Client: What is the target?

Consultant: It is small ribosomal subunit protein uS4 from the Patescibacteria group, or possibly one domain of it. The site combines a helical face with neighbouring loops, mixing hydrophobic side chains with arginines and histidines. Every structure and binding effect discussed here is computed, not measured.

Client: The target sequence is MYDKCQTQKYMLSEAKHSKSFRGRRKNVTDFGKQLIEKQRVRFAYGISERQLRKCVEEAHRVAILGVDPKLRMIEQLEMRLDNVVYKLGFAPSRRAARQMVSHGHVLINGVRTTIPSRTVFEGDVITVRERTRALPIMETIKKGVEEASVPTWMVFDLKKFEGKVTAKPTVLNTETPGAVEAILEFYSR

The starting design, a 64-residue minibinder, is GFDDLTDEQKAVVRKFRKAVKEIEENPSGYPSEDDRAFAIDYFRLNGQDELDVDESEFRALLDA

Predicted complex (target, then binder):
């Protein structure tokens, strides 16, 4: 885990220096650019190399069937339970959201779900376990929810303390819409 | 020492310590160790995110 994070920081630093020298000075390697974008997405979503590779494998599989692999990548990443919990504002980072999920504080459709990588689907209702909602920390969590910019593919009901997935995410809902293409190319090598 | 930390690091460390104190001083609000651990971990991860550091780095700041 930490070695991968340090590698990404190092690679981002190298990319900055490369870009500063790249005022048309040479062929900058596509590998380096793709690696930087891959690591940016990995750290943004807080996922392992293995997990990201699985997302790419699924995207390639559906591409054979004529489905847009970029959209499939976005769907898989954005519809992870830990990301949904983060985007609803239950936690200020995906890492905190993942821990909240893994420790059993989050329900999908009333059922406690502890797997951060669990795919949520259109129509799913996401909430916080009733016992957890009784804790004083919930005042802090509620402030985060009220301040969150909930994506257009979800809605949140503060009275019920429920988030509902009402659509699928699109390229407009991803943080780095060009990064998905770079990732697909990186793993095609 | 603490005095060697940046102003940003000091602010985050103070915020975390205050949160932990409030949790530990409210045993009826956090009736189990799991409830306290969840709340403490939530604030620790917030602090780690604010400073862009890992757990070992954050704990080192707390020990300064």

How do they meet?

Consultant: Mainly through the binder's second helix. Its Phe38 and Tyr42 cover a patch including the target's Pro92, Met100 and Ile137, while its Asp35 forms a salt bridge with Arg131. From a binder loop, Tyr30 reaches the target's Leu135 and Pro136 and hydrogen-bonds to the Ile137 backbone. Each variant is compared with the template, the best design so far.

Client: What do Gly29Ile and Asp52Thr do?

Consultant: They are predicted to diminish binding greatly. The binder's loop residue Gly29 only grazes the target's Leu135 and Pro136. Isoleucine rests against Pro136, but the pose shifts and the binder's Asp41 loses Gln99. Thr52 makes no lasting contact. The loop may need glycine's flexibility.

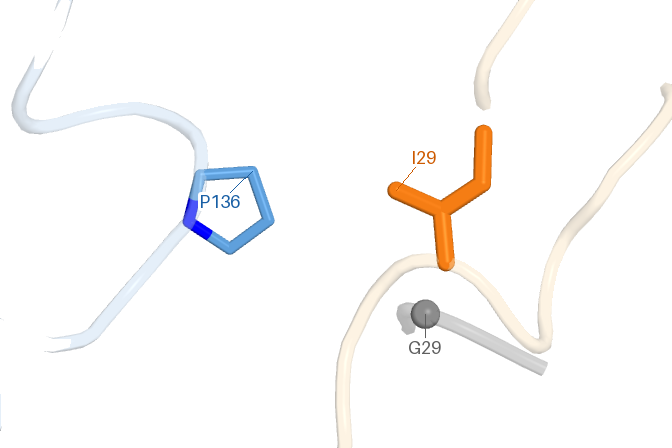
Gly29Ile near the target's Pro136, with the old binder laid onto the new pose, the old side chain gray, the new orange and target residues blue. The close-ups each come from a single predicted structure, whose polar contacts are dashed; only those that persist from model to model count as bonds in the text.

Client: And Asp35Trp, Phe43Asn and Glu55Phe?

Consultant: That variant is far inferior by the score, with no reliable placement on the target. Tryptophan cannot keep the salt bridge to Arg131, and asparagine removes a ring that lay against the target's Ile137 and Thr140. The binder's Glu55 had no regular contact. Losing the charge pair is a plausible cause.

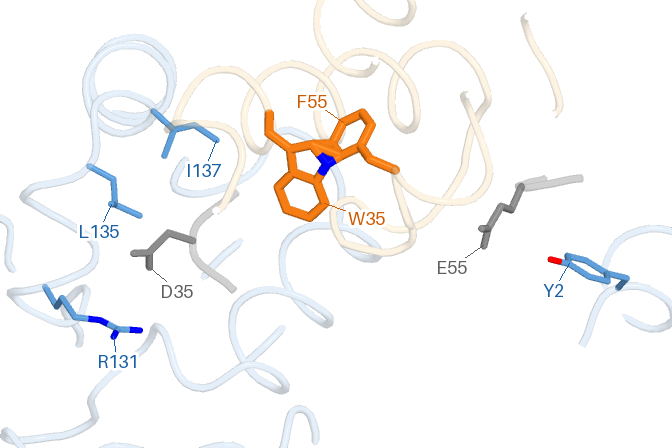
Asp35Trp and Glu55Phe laid onto the earlier pose, with the target's Tyr2, Arg131, Leu135 and Ile137.

Client: How about Phe43Lys, Leu45Ala and Asn46Met?

Consultant: These are predicted to boost binding, and the variant becomes the template. In the binder's second helix, Lys43 keeps contact with the target's Ile137 and hydrogen-bonds to Thr140. Ala45 still touches Arg95 and Ala96 but releases Gln99, while Met46 adds Thr140 to its Pro92 contact. The binder's Phe38 gains Gln99 and His103, although Asp41 loses its hydrogen bond to Gln99. A smaller residue 45 may let the helix settle, and methionine may suit the nonpolar proline, but no mutation can be credited alone.

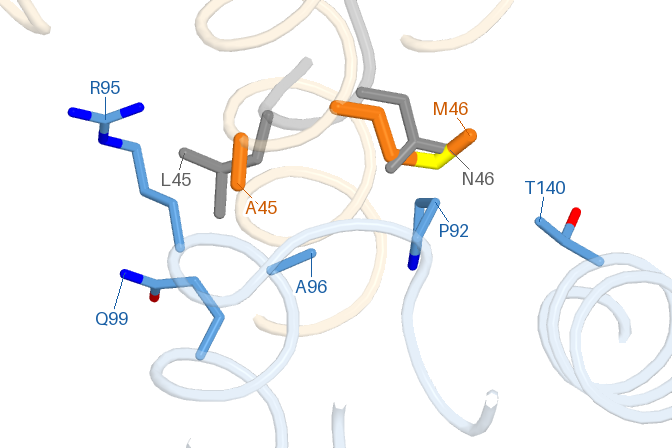
Leu45Ala and Asn46Met beside the target's Pro92, Arg95, Ala96, Gln99 and Thr140.

Client: What about Asp41Asn with Gly47Ala?

Consultant: This pair is superior by the score, so both mutations join the template. Like the aspartate, the binder's Asn41 touches the target's Gln99 and hydrogen-bonds to His103. Ala47 stays off the target but may stabilize the helix, as alanine often does relative to glycine. The binder's rings also rearrange: Phe38 trades Ile137 for Leu135, and Tyr42 gains Met100 and Met138 while giving up Ala91 and a hydrogen bond to the Phe90 backbone.

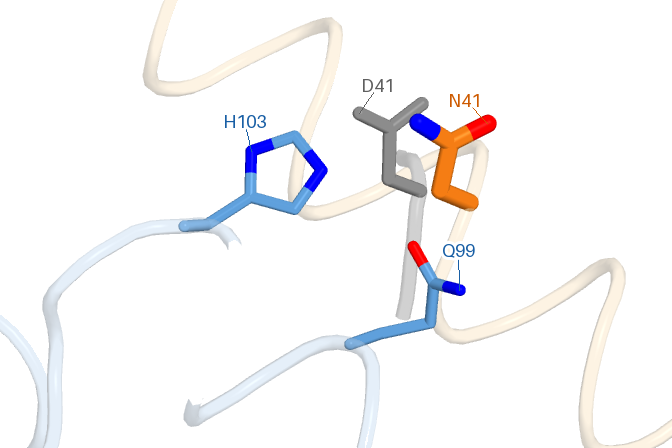
Asp41Asn with the target's Gln99 and His103.

Client: Suppose we take Asp35Tyr and Phe38Thr.

Consultant: Predicted binding is sharply diminished, and no dependable pose emerges. The binder's Phe38 had nestled among the target's Gln99, Met100, His103, His105, Leu135 and Met138, a space threonine is probably too small to fill. Tyr35 also removes the charge facing Arg131.

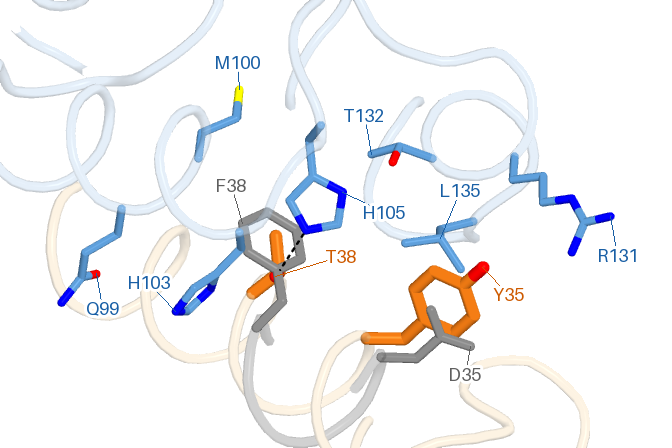
Phe38Thr and Asp35Tyr among the target's Gln99, Met100, His103, His105, Arg131, Thr132 and Leu135.

Client: Gly29Val together with Ser56Tyr?

Consultant: By the score, that is inferior. Valine meets the target's Pro136, as isoleucine did, but the binder's adjacent Tyr30 loses Leu135. Position 56, in the third helix, stays clear of the target either way. Again, a branched side chain may constrain the loop.

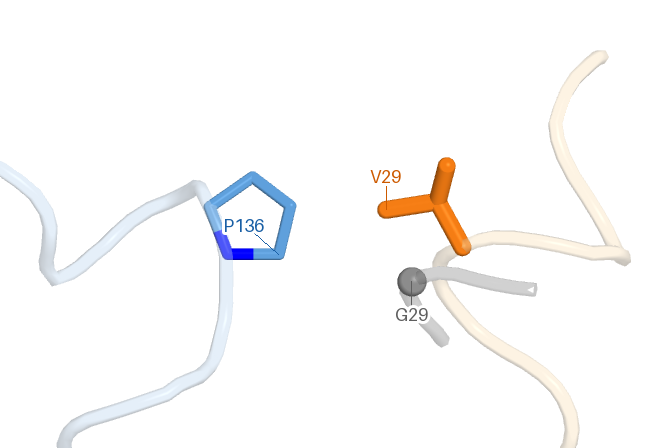
Gly29Val next to the target's Pro136.

Client: What follows from Asp35Glu, Asn41Asp and Tyr42Asp?

Consultant: The result is far inferior by the score, and the binder adopts a different pose. Glu35 lies at the target's Pro92 and Ser93 instead of Arg131. Asp41 moves to Ile137 and Thr140, and Asp42 hydrogen-bonds to His103 and His105. Earlier templates tolerated Asp41, so suspicion falls on the other mutations, especially putting a charge where Tyr42 covered hydrophobic surface.

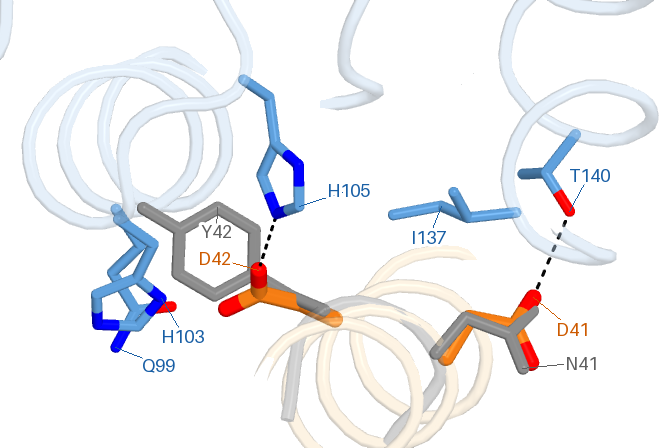
Tyr42Asp and Asn41Asp with the target's Gln99, His103, His105, Ile137 and Thr140, the old binder laid onto the new pose.

Client: How do Ala37Leu and Gln48Asn fare?

Consultant: They are expected to diminish binding substantially. The binder's Gln48 lay along the target's Arg95 and hydrogen-bonded to it; asparagine, one carbon shorter, seems unable to reach. Ala37 brushed His103, whereas leucine finds no stable partner. The pose shifts, and the binder's Asn41 loses its bond to His103.

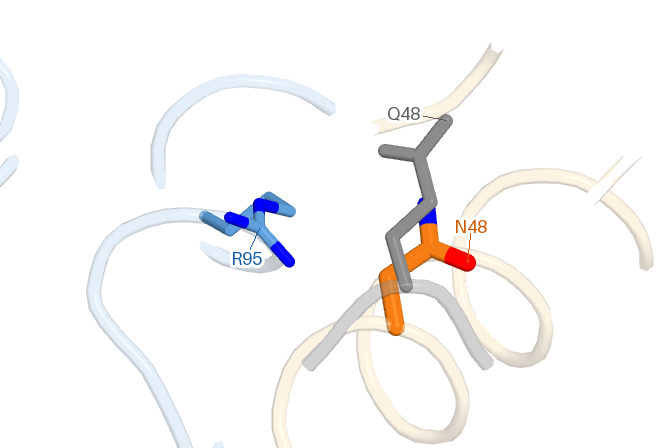
Gln48Asn near the target's Arg95.

Client: And Ala39Tyr plus Tyr42Ser?

Consultant: The score rates them far inferior, and the binder has no trustworthy placement. Serine removes the ring spanning the target's Pro92, Ala96, Met100, Ile137 and Met138. The binder's Ala39 sat against Ile137, where tyrosine may not fit. Moving the ring along the helix apparently does not replace it.

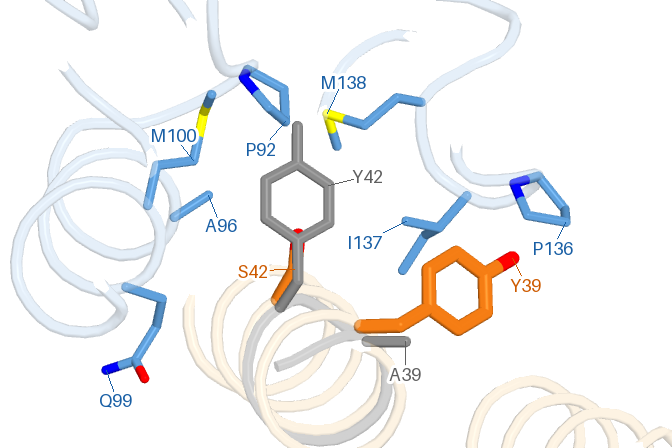
Tyr42Ser and Ala39Tyr laid onto the earlier pose, with the target's Pro92, Ala96, Gln99, Met100, Pro136, Ile137 and Met138.

Client: What happens with Tyr30Leu and Asp52Glu?

Consultant: A large drop in binding is predicted. The binder's Tyr30 covered the target's Leu135, Pro136 and Ile137 and bonded to the backbone there, but leucine merely skims Pro136. The pose moves, costing contacts at the binder's Phe38, Ala39 and Tyr42. Residue 52 remains off the target, so the lost tyrosine is the likelier cause.

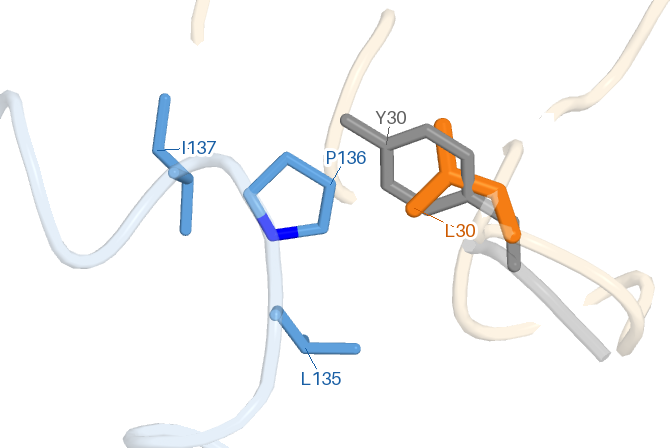
Tyr30Leu beside the target's Leu135, Pro136 and Ile137.

Client: Asp35Arg with Asn41Thr?

Consultant: This variant is markedly inferior by the score, and its pose is uncertain. Arg35 would bring a positive charge toward the target's Arg131, probably turning attraction into repulsion. Thr41 also removes the amide that bonded to His103.

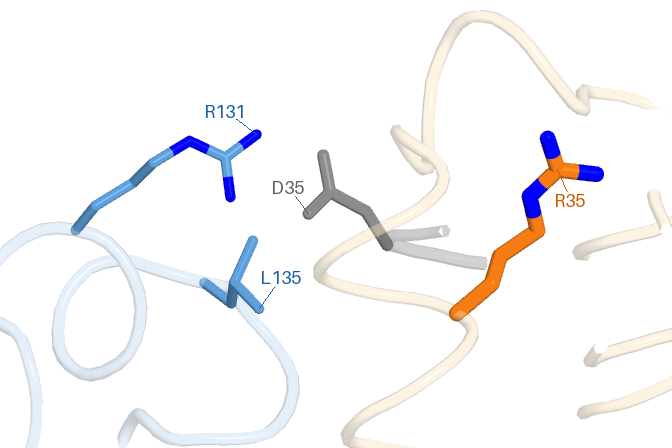
Asp35Arg laid onto the earlier pose, with the target's Arg131 and Leu135.

Client: What of Tyr30His and Asp49Asn?

Consultant: Together they are predicted to diminish binding severely, leaving no credible pose. Histidine has less reach than tyrosine toward the target's loop. The binder's Asp49 hydrogen-bonded to Ser93 and formed a salt bridge with Arg95, which neutral asparagine cannot do. Either loss could matter.

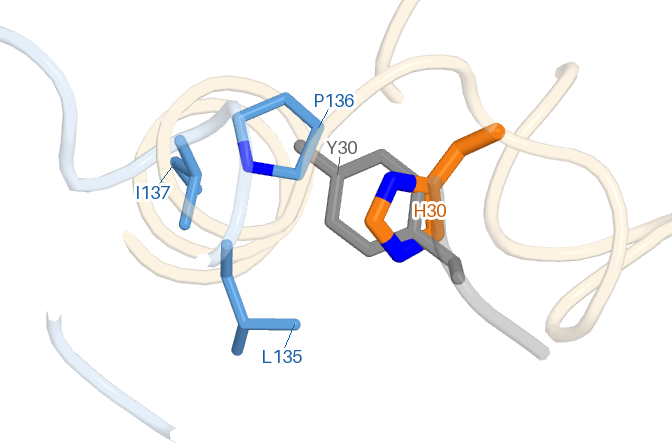
Tyr30His laid onto the earlier pose, with the target's Leu135, Pro136 and Ile137.

Client: And if Tyr30His comes with Lys43Arg?

Consultant: It is far inferior by the score. His30 retains only the target's Pro136, losing the backbone hydrogen bond. Arg43 keeps Ile137 and adds a bond to Thr140, but the binder's Tyr42 slips off Met100 and Met138, toward Phe90 and Ala91. The added bond seemingly cannot make up for the missing tyrosine.

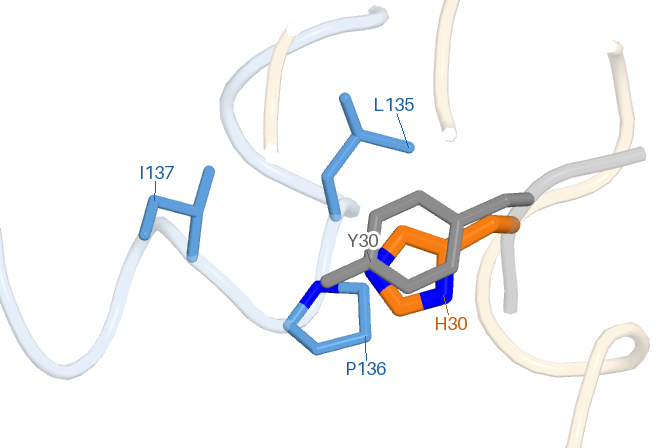
Tyr30His against the target's Leu135, Pro136 and Ile137.

Client: How about Tyr30Asn, Asn41Gln and Asp52Glu?

Consultant: Modelled binding is much diminished, with no convincing pose. Asparagine lacks the broad ring that covered the target's loop, and the longer Gln41 may misplace the amide facing His103. The binder's Asp52 had no contact to lose.

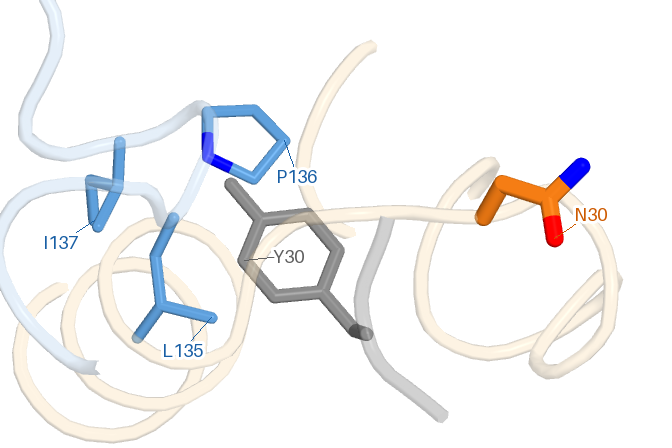
Tyr30Asn laid onto the earlier pose, with the target's Leu135, Pro136 and Ile137.

Client: What do Asp52Glu and Asp54Glu give?

Consultant: They are about level with the template by the score, so it stays. Both lie in a binder loop. Glu52 remains off the target, while Glu54 gains a salt bridge with Arg95. However, the binder's Gln48 loses its hydrogen bond to that arginine and Tyr30 loses Leu135, so gains and losses may cancel.

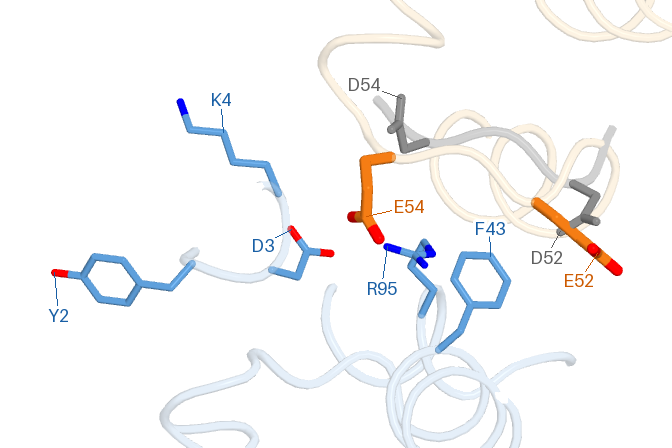
Asp52Glu and Asp54Glu with the target's Tyr2, Asp3, Lys4, Phe43 and Arg95.

Client: Which design is best overall?

Consultant: The one carrying Asp41Asn, Phe43Lys, Leu45Ala, Asn46Met and Gly47Ala. It is far superior to the start by the score, with a confidently predicted interface.

Its sequence is GFDDLTDEQKAVVRKFRKAVKEIEENPSGYPSEDDRAFAINYKRAMAQDELDVDESEFRALLDA

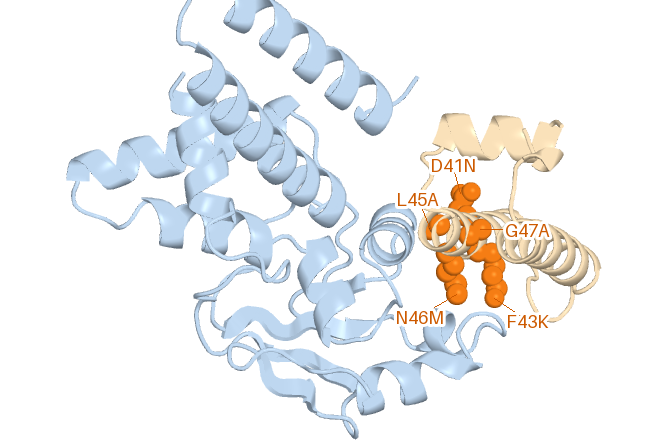
The whole final complex, target pale blue and binder pale orange, with side chains that differ from the start as orange spheres.

Client: So what does this target want from a binder?

Consultant: The predictions favor aromatic rings at binder positions 38 and 42, over the patch around the target's Met100 and Met138, and tyrosine at 30, along Leu135 to Ile137. Around them, they favor Asp35 facing Arg131, Asn41 facing His103, and Gln48 and Asp49 facing Arg95. Alanine appears to suit 39, 45 and 47, with lysine at 43 against Ile137 and methionine at 46 against Pro92.

Because the mutations came in groups, these individual preferences are inferences. The predictions argue against shrinking those rings, replacing Asp35, shortening Gln48, neutralizing Asp49 or putting a branched side chain in place of Gly29.